The target was a GIY-YIG nuclease family protein from Bacteroidota.

Target sequence: MYFAYVIQCINFPDYFYKGHCENLEVRLKQHNSLKTKSNKHYAPFRIVYFEPFDTRDQAILKEKYWKTGAGRRYLQKILITVP

Starting antibody Fv, numbered sequentially along each chain: VH: EVKLEESGGGLVQPGGSMKLSCAASGFDFKKSHMDWVRQSPEKGLEWVAEIYIIGGKIAIHYAESVKGRFTVSRDDSKSSVYLQMNSLRAEDTGIYYCSGGMFDYWGQGTLVTVSA VL: QVVLTQSPGIMSASPGEKVTITCSASSSVFLMYWFQQKPGTSPKLWIYSTDILASGVPARFRGSGSGTSYSLTISRMEAEDAATYYCQQALSYPYTFGGGTKLEIK

Modelled complex:
């Protein structure tokens, strides 16, 4: 079981990071432990969305989609923030 | 606007077969996990099956209670998902919903009654 | 499989009362989803990702929780809020729903 996921910075709620992993708990702890080079200045994070996949490559493909303009629009429709 | 419309439900005898259809529109069907969920007074809401396509490959998962008896499929050219139900049992009775976008969208449901 | 236990099964509330419905998971699920269902209609996504209100959901609703303990709160009950509410997890197969909480207006 693999996941494509979206995390949100708690202190900067407009900042989102998109990734993939095999274990959501382990990966979130990595993001929050300041050991992730791309995100260390924005911890702590929370998981706000994920989708499951059978293979790592499938999760990578979904992550890549979410990093496109169309994928961002799809996520914005799902992650609507009411005021 | 998003629409999901189930069809094909009805009355069937135990051991019989039935095929449900779900026509989808108004969202990115090809990028979506598509699920079947059923509802009965006895069991409440029960997930039945999931199908998705990514990287040109189909992935399918079933609830244990229906594995080997039910087959989910999809036709992307028709934006449709199907549920072939075989060897039906009384406990399969319920309203069958088609759902998309990881349960964001639901159809109106179609009633399946399995009774002698 | 992850078992979701909702409490209470049935409750009544007068207009203006605070309502809290709980959902307990047998193991950690990271995100909880809530659905509202009225008789004769399909479930509607009401709160997704634990605390994000779906489009058109009144601001009096709030979702909260983490790990194995989640809740749906209505700050002030309104007659239109009478419905059955279901929690749901999609972390692992099989995806599972809670047994529902029927909320009635007094």
């Amino acid at each position: 079981m693999y996941f494509a996921y979206v995390i949100q910075c708690i202190n900067f709620p407009d900042y989102f990071y998109k990734g993939h992993c095999e274990n959501l708990e382990v990966r979130l702890k990595q993001h929050n432990s300041l050991k992730t080079k791309s995100n260390k200045h924005y911890a702590p994070f929370r998981i706000v969305y994920f989708e499951p996949f059978d293979t790592r490559d499938q999760a990578i493909l979904k992550e890549k989609y979410w990093k496109t303009g169309a994928g961002r629009r799809y996520l914005q429709k799902i992650l609507i923030t009411v005021p | 606007e998003v629409k999901l419309e189930e069809s094909g439900g009805g009355l069937v005898q135990p051991g019989g077969s039935m095929k449900l259809s779900c026509a989808a529109s108004g969202f990115d069907f090809k990028k979506s996990h598509m699920d079947w969920v059923r509802q009965s007074p006895e069991k409440g809401l029960e997930w039945v099956a999931e199908i998705y396509i990514i990287g040109g490959k189909i992935a399918i998962h079933y609830a244990e209670s229906v594995k080997g008896r039910f087959t989910v499929s999809r036709d992307d050219s028709k934006s449709s998902v199907y549920l072939q139900m075989n060897s039906l049992r009384a406990e399969d009775t319920g309203i069958y919903y088609c759902s998309g976008g990881m349960f964001d969208y639901w159809g109106q449901g179609t009633l399946v009654t399995v009774s002698a | 499989q992850v078992v979701l236990t909702q409490s209470p099964g049935i409750m009544s509330a007068s207009p203006g009362e605070k309502v809290t419905i709980t959902c307990s998971a047998s193991s950690s699920v990271f995100l909880m989803y809530w659905f509202q269902q009225k008789p004769g209609t399909s479930p509607k996504l009401w709160i997704y990702s634990t605390d994000i209100l779906a489009s058109g959901v009144p601001a009096r609703f709030r979702g909260s929780g983490s790990g194995t303990s989640y809740s749906l709160t209505i700050s002030r009950m309104e007659a239109e809020d009478a419905a059955t509410y279901y929690c749901q997890q999609a972390l692992s197969y099989p995806y599972t729903f809670g047994g529902g909480t029927k909320l009635e207006i007094k």

All structures and outcomes below were computed, and none was tested experimentally.

## Variant 1: VH 31 and 33

With VH K31L and H33I applied, predicted binding was greatly reduced. In the starting template, VH Lys31 of CDR-H1 lay against target Tyr65 and made a backbone hydrogen bond with target Lys62. VH His33 touched target Phe53 and hydrogen-bonded to the backbone of target Pro52, which isoleucine's side chain cannot do. No reliable complex emerged.

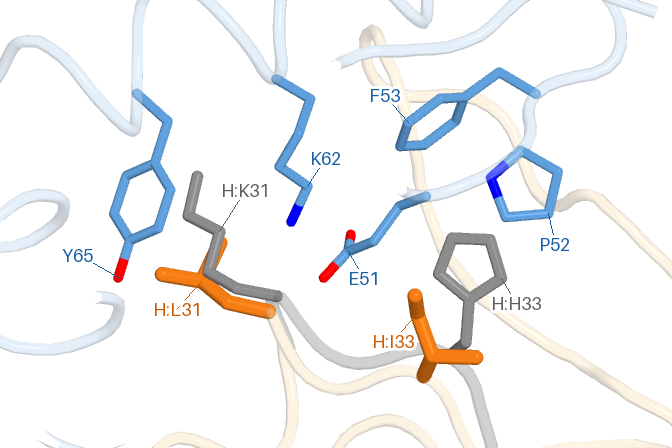
VH K31L and H33I near target Pro52, Phe53 and Tyr65, with old side chains gray, new ones orange and the target blue. In every panel, a dashed line is a polar contact in that particular model; the description keeps to bonds found in a majority of the models.

## Variant 2: VH 31 and 33

With VH K31E and H33M, predicted affinity fell steeply. Glutamate reversed a charge, while methionine removed the histidine's hydrogen-bonding ring. Either could have mattered, since the model offered no dependable pose to inspect.

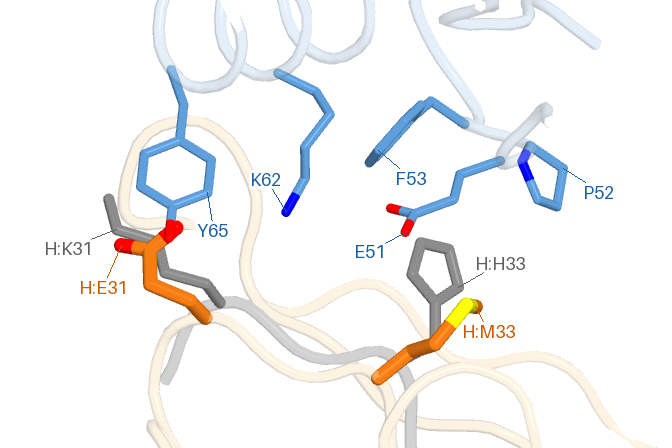
VH K31E and H33M overlaid on the template pose near target Pro52, Phe53 and Lys62.

## Variant 3: VL 48 and 49

Next came VL Y48F and S49I, which greatly worsened modelled binding. Framework residue VL Tyr48 had rested on target helix residues Ile78 and Leu79, while VL Ser49 of CDR-L2 hydrogen-bonded to the backbone of target Val48. Both hydroxyls were removed, and the binder could not be placed with confidence.

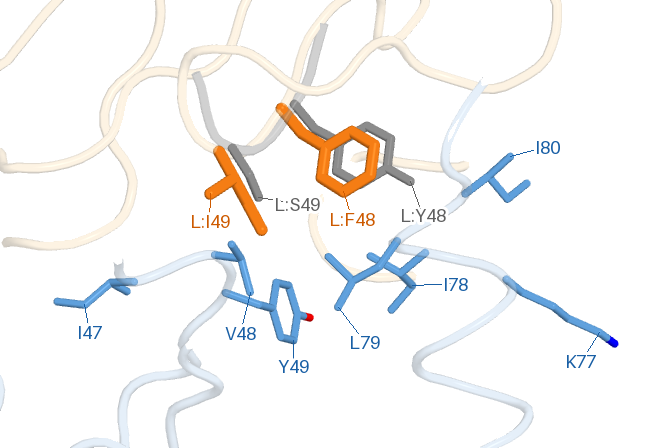
VL Y48F and S49I overlaid near target Val48, Ile78 and Leu79.

## Variant 4: VH 52 and VL 51

With VH Y52N and VL D51E applied, expected binding was much weaker. VH Tyr52 of CDR-H2 had packed against target Phe53 and hydrogen-bonded to target Gln58 and the Asp54 backbone. VL Asp51 had formed a salt bridge with target Arg46. Glutamate kept the charge, whereas asparagine lacked tyrosine's ring and reach, but the uncertain pose left the cause open.

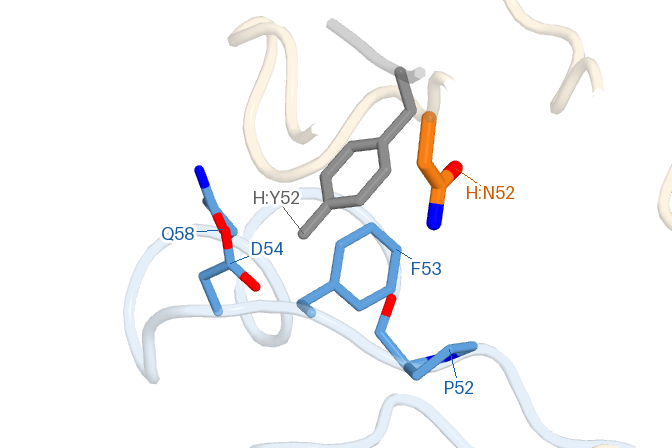
VH Y52N overlaid near target Phe53, Asp54 and Gln58.

## Variant 5: VH 28 and VL 48

With VH D28N and VL Y48N, computed affinity dropped sharply, leaving no trustworthy pose. VH Asp28 had hydrogen-bonded to target Tyr65, as asparagine might also do. At VL 48, however, a small polar residue probably made a poor partner for target Ile78 and Leu79.

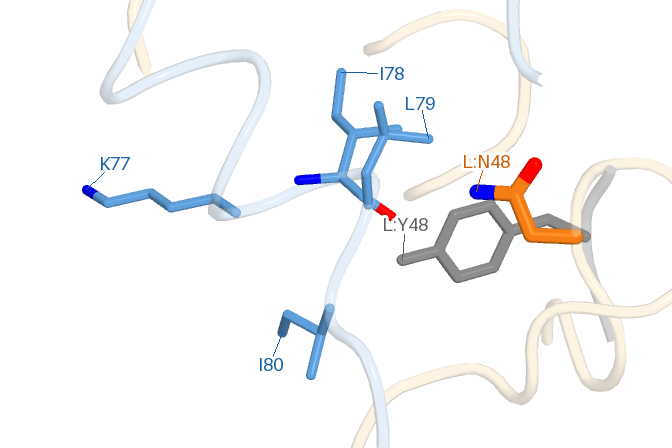
VL Y48N overlaid near target Ile78 and Leu79.

## Variant 6: VH 101 and VL 95

Pairing VH G101A with VL Y95A made predicted binding far worse. VH Gly101 of CDR-H3 had only grazed target Tyr49 and Tyr74, and VL Tyr95 of CDR-L3 had brushed target Pro52. Such faint contacts did not explain why no convincing complex formed.

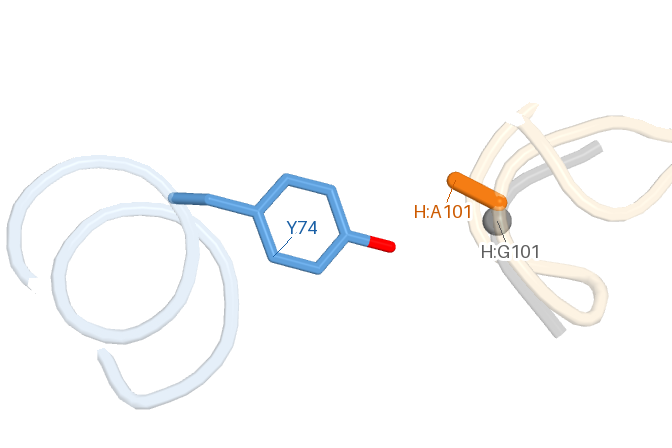
VH G101A overlaid near target Tyr74.

## Variant 7: VH 102 and VL 90

With VH M102S and VL A90V applied, predicted binding was reduced. The binder shifted: VH Ser102 met target Arg73, whereas the methionine had covered target Glu51 and Pro52. VL 90 left target Phe50 for Tyr65, Thr68 and Ala70. Losing the long methionine may have loosened the original placement.

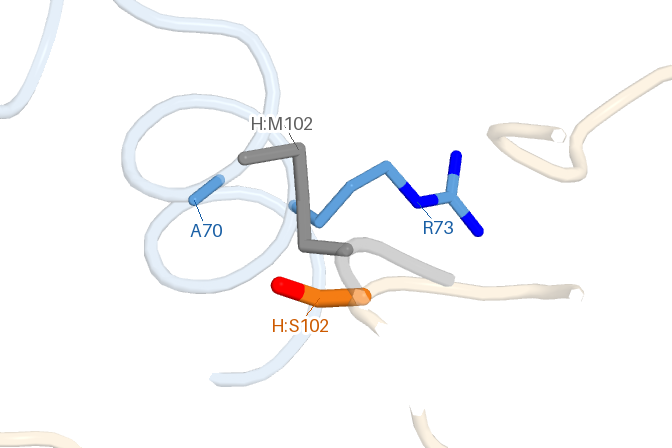
VH M102S near target Ala70 and Arg73, with the old binder laid onto the new pose.

## Variant 8: VH 33

With VH H33R alone, modelled affinity fell heavily and no reliable pose remained. Arginine can donate hydrogen bonds, yet like isoleucine and methionine it lacks a ring. Histidine's compact shape and polarity together probably suited target Pro52 and Phe53.

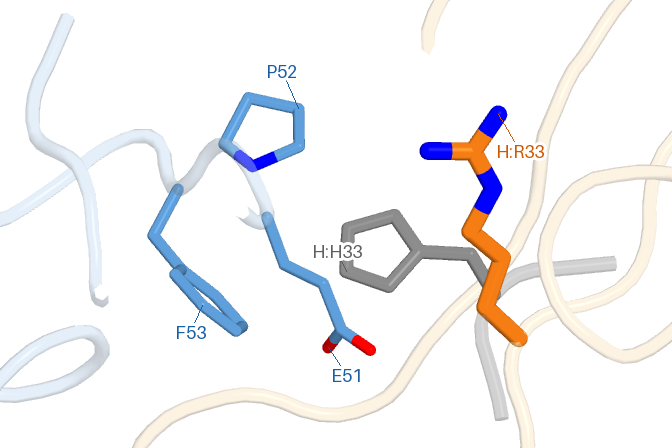
VH H33R overlaid near target Glu51, Pro52 and Phe53.

## Variant 9: VH 104 and VL 30

Next came VH D104Q and VL F30L, which improved predicted binding. VH Gln104 of CDR-H3 lightly touched target Lys77 as well as Ile78, which the aspartate had grazed. In CDR-L1, VL Leu30 kept the phenylalanine's contacts with target Leu24 and Glu25 but lost Ile47. VL Ile52 gained contact with target Thr81. Removing a charge beside a hydrophobic residue may have helped, though neither substitution was tested alone. Both entered the template.

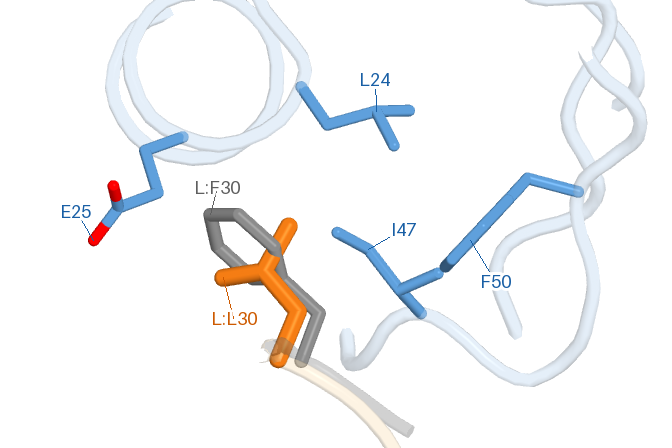
VL F30L near target Leu24, Glu25 and Ile47.

## Variant 10: VH 52

With VH Y52F applied, computed binding was greatly reduced. The ring still met target Phe53, but the hydrogen bond to the target Asp54 backbone disappeared, and VL Ile52 lost target Val48 and Thr81. Since only a hydroxyl had been removed, that group probably helped anchor the binder.

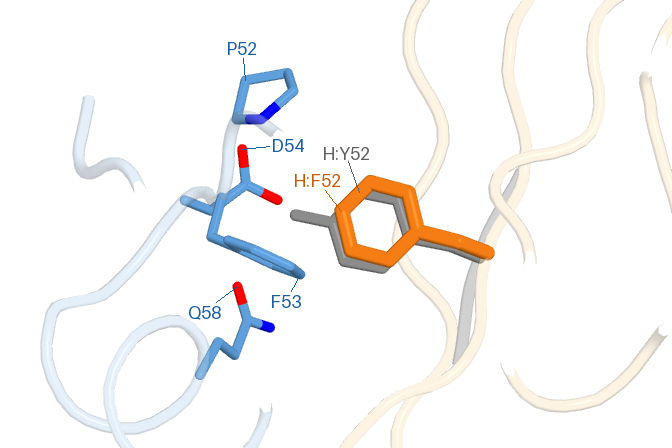
VH Y52F near target Phe53 and Asp54.

## Variant 11: VH 57 and VL 51

With VH K57E and VL D51S, expected affinity fell sharply and the pose became unreliable. VH Lys57 of CDR-H2 had scarcely reached target Gln58. Serine could not replace the salt bridge from VL Asp51 to target Arg46, a plausible cost, although the charge reversal may also have contributed.

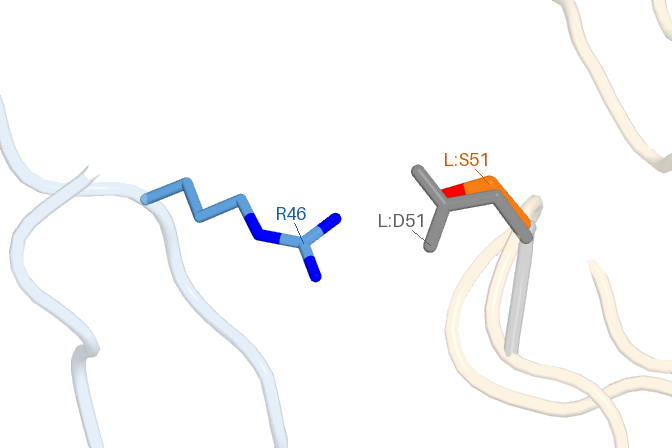
VL D51S overlaid near target Arg46.

## Variant 12: VL 90

The single CDR-L3 substitution VL A90L improved modelled binding. Alanine had hardly reached Phe50 on the target strand, whereas leucine packed against it, probably filling a hydrophobic gap. VH Lys31 gained packing and a backbone hydrogen bond with target Tyr74, VL Ile52 traded target Thr81 for Arg46, and VL Leu91 lost target Phe3 and Phe50. The substitution was carried forward.

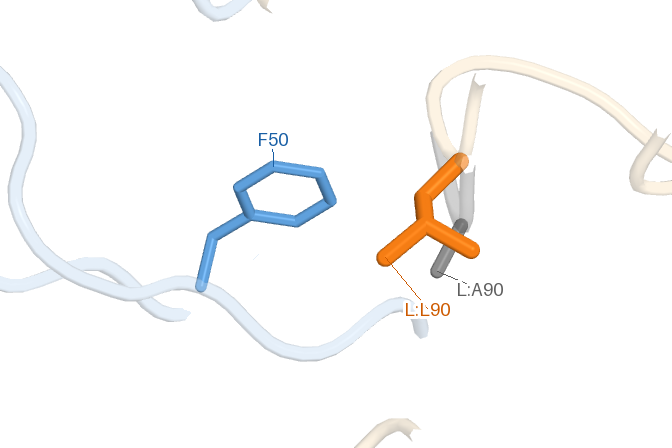
VL A90L beside target Phe50.

## Variant 13: VH 101 and VL 93

With VH G101V and VL Y93G applied, predicted binding was roughly maintained. Valine packed against target Tyr49 and Ile78, which glycine had only skimmed, and VH Ser32 gained a hydrogen bond to target Tyr74. However, VL 93 largely released target Met1, and the polar links from VL Ser49 and Asp51 to target Val48 and Arg46 disappeared. Gains and losses may have cancelled. The template stayed unchanged.

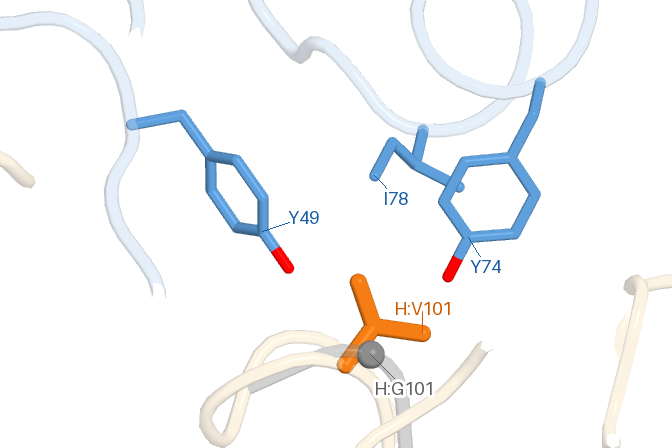
VH G101V near target Tyr49, Tyr74 and Ile78.

## Variant 14: VH 32

With VH S32I, computed affinity fell steeply. Serine in CDR-H1 had grazed target Tyr74, and isoleucine added only a faint touch on target Ile78, while VH Asp28 lost its packing against target Tyr74. The branched side chain may have disturbed the loop, but these small changes hardly explained so large a drop.

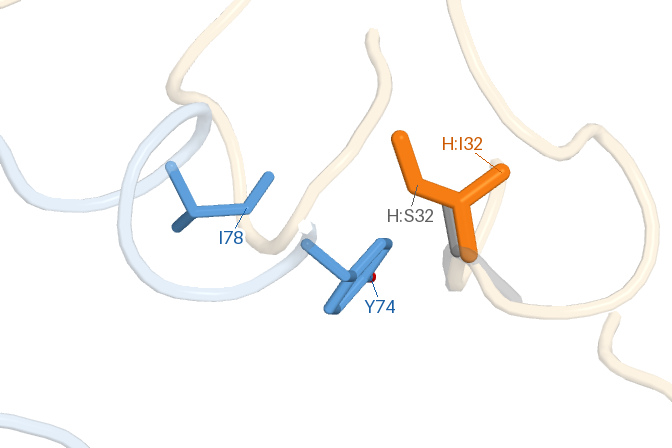
VH S32I near target Tyr74 and Ile78.

## Variant 15: VH 101 and VL 48

Combining VH G101T with VL Y48W improved predicted binding. Threonine packed against target Ile78, which glycine had merely brushed. VL Tyr48 had by now only lightly touched the target, whereas tryptophan covered target Tyr49, Ile78, Leu79 and Val82. VL Leu53 gained a backbone hydrogen bond to target Thr81, while VL Ser49 lost its bond to target Val48. Fuller coverage of this hydrophobic patch probably helped, though the two contributions could not be separated. Both joined the template.

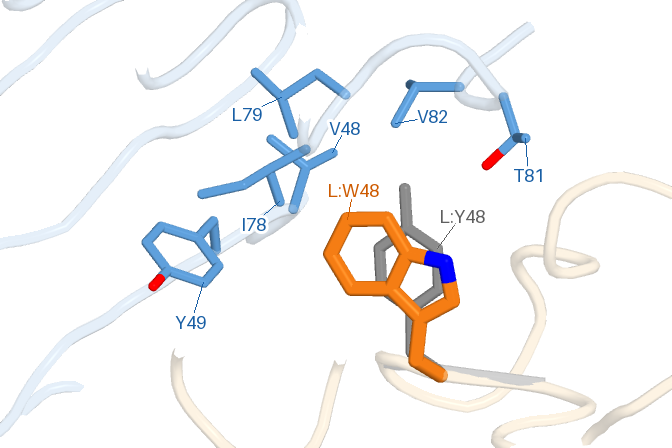
VL Y48W near target Tyr49, Ile78, Leu79 and Val82.

## Variant 16: VH 52 and 101

With VH Y52W and T101D applied, expected binding was greatly reduced. Tryptophan touched target Phe53, Asp54 and Gln58 but lacked tyrosine's hydrogen bond to the Asp54 backbone. Aspartate exchanged packing on target Ile78 for packing and a hydrogen bond with Tyr74, and sat near the like-charged target Glu51. Despite some new VL contacts, CDR-H1 lost links to target Tyr74 and Lys77. Both repulsion and the missing hydroxyl were plausible causes.

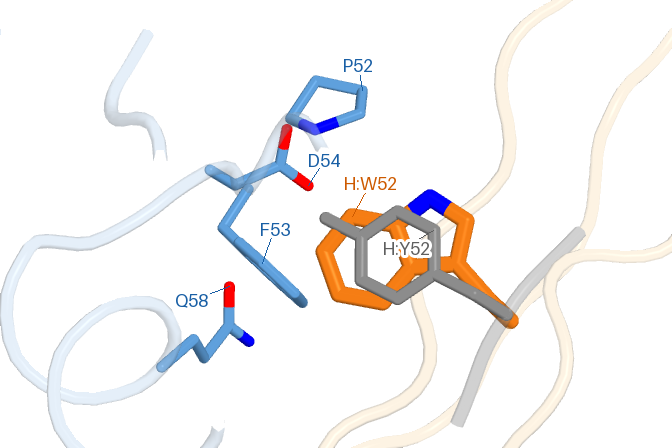
VH Y52W near target Phe53, Asp54 and Gln58.

## What this target wants

The best design was variant 15, carrying VH G101T and D104Q with VL F30L, Y48W and A90L. It had a confidently modelled interface and was predicted to bind far better than the start.

Final sequence: VH: EVKLEESGGGLVQPGGSMKLSCAASGFDFKKSHMDWVRQSPEKGLEWVAEIYIIGGKIAIHYAESVKGRFTVSRDDSKSSVYLQMNSLRAEDTGIYYCSGTMFQYWGQGTLVTVSA VL: QVVLTQSPGIMSASPGEKVTITCSASSSVLLMYWFQQKPGTSPKLWIWSTDILASGVPARFRGSGSGTSYSLTISRMEAEDAATYYCQQLLSYPYTFGGGTKLEIK

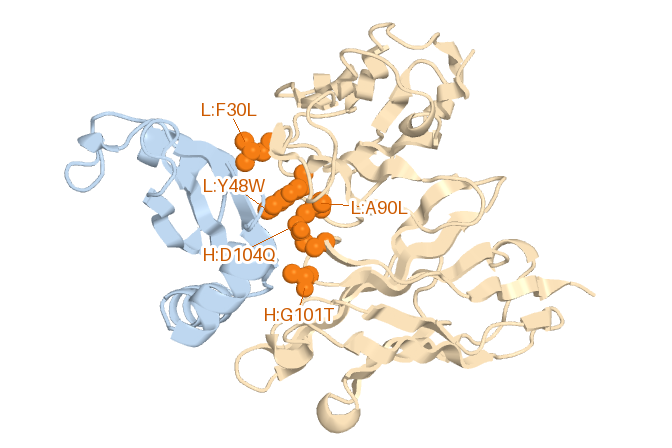
The final complex, with the target pale blue, the binder pale orange and substituted side chains as orange spheres.

The predictions favored keeping two polar rings, VH His33 and Tyr52, which packed against target Phe53 and hydrogen-bonded to the backbone on either side. They favored leucine at VL 90 against target Phe50 and, as a pair, tryptophan at VL 48 with threonine at VH 101 around target Ile78. Leucine at VL 30 and neutral glutamine at VH 104 were likewise supported only together.

Less directly, they favored retaining VL Asp51 opposite target Arg46, VH Met102 over target Pro52, and the CDR-H1 contacts with target Tyr65 and Tyr74. They argued against replacing VH His33, losing the hydroxyl at VH 52, putting a bulky residue at VH 32 and, more tentatively, placing negative charge near target Glu51.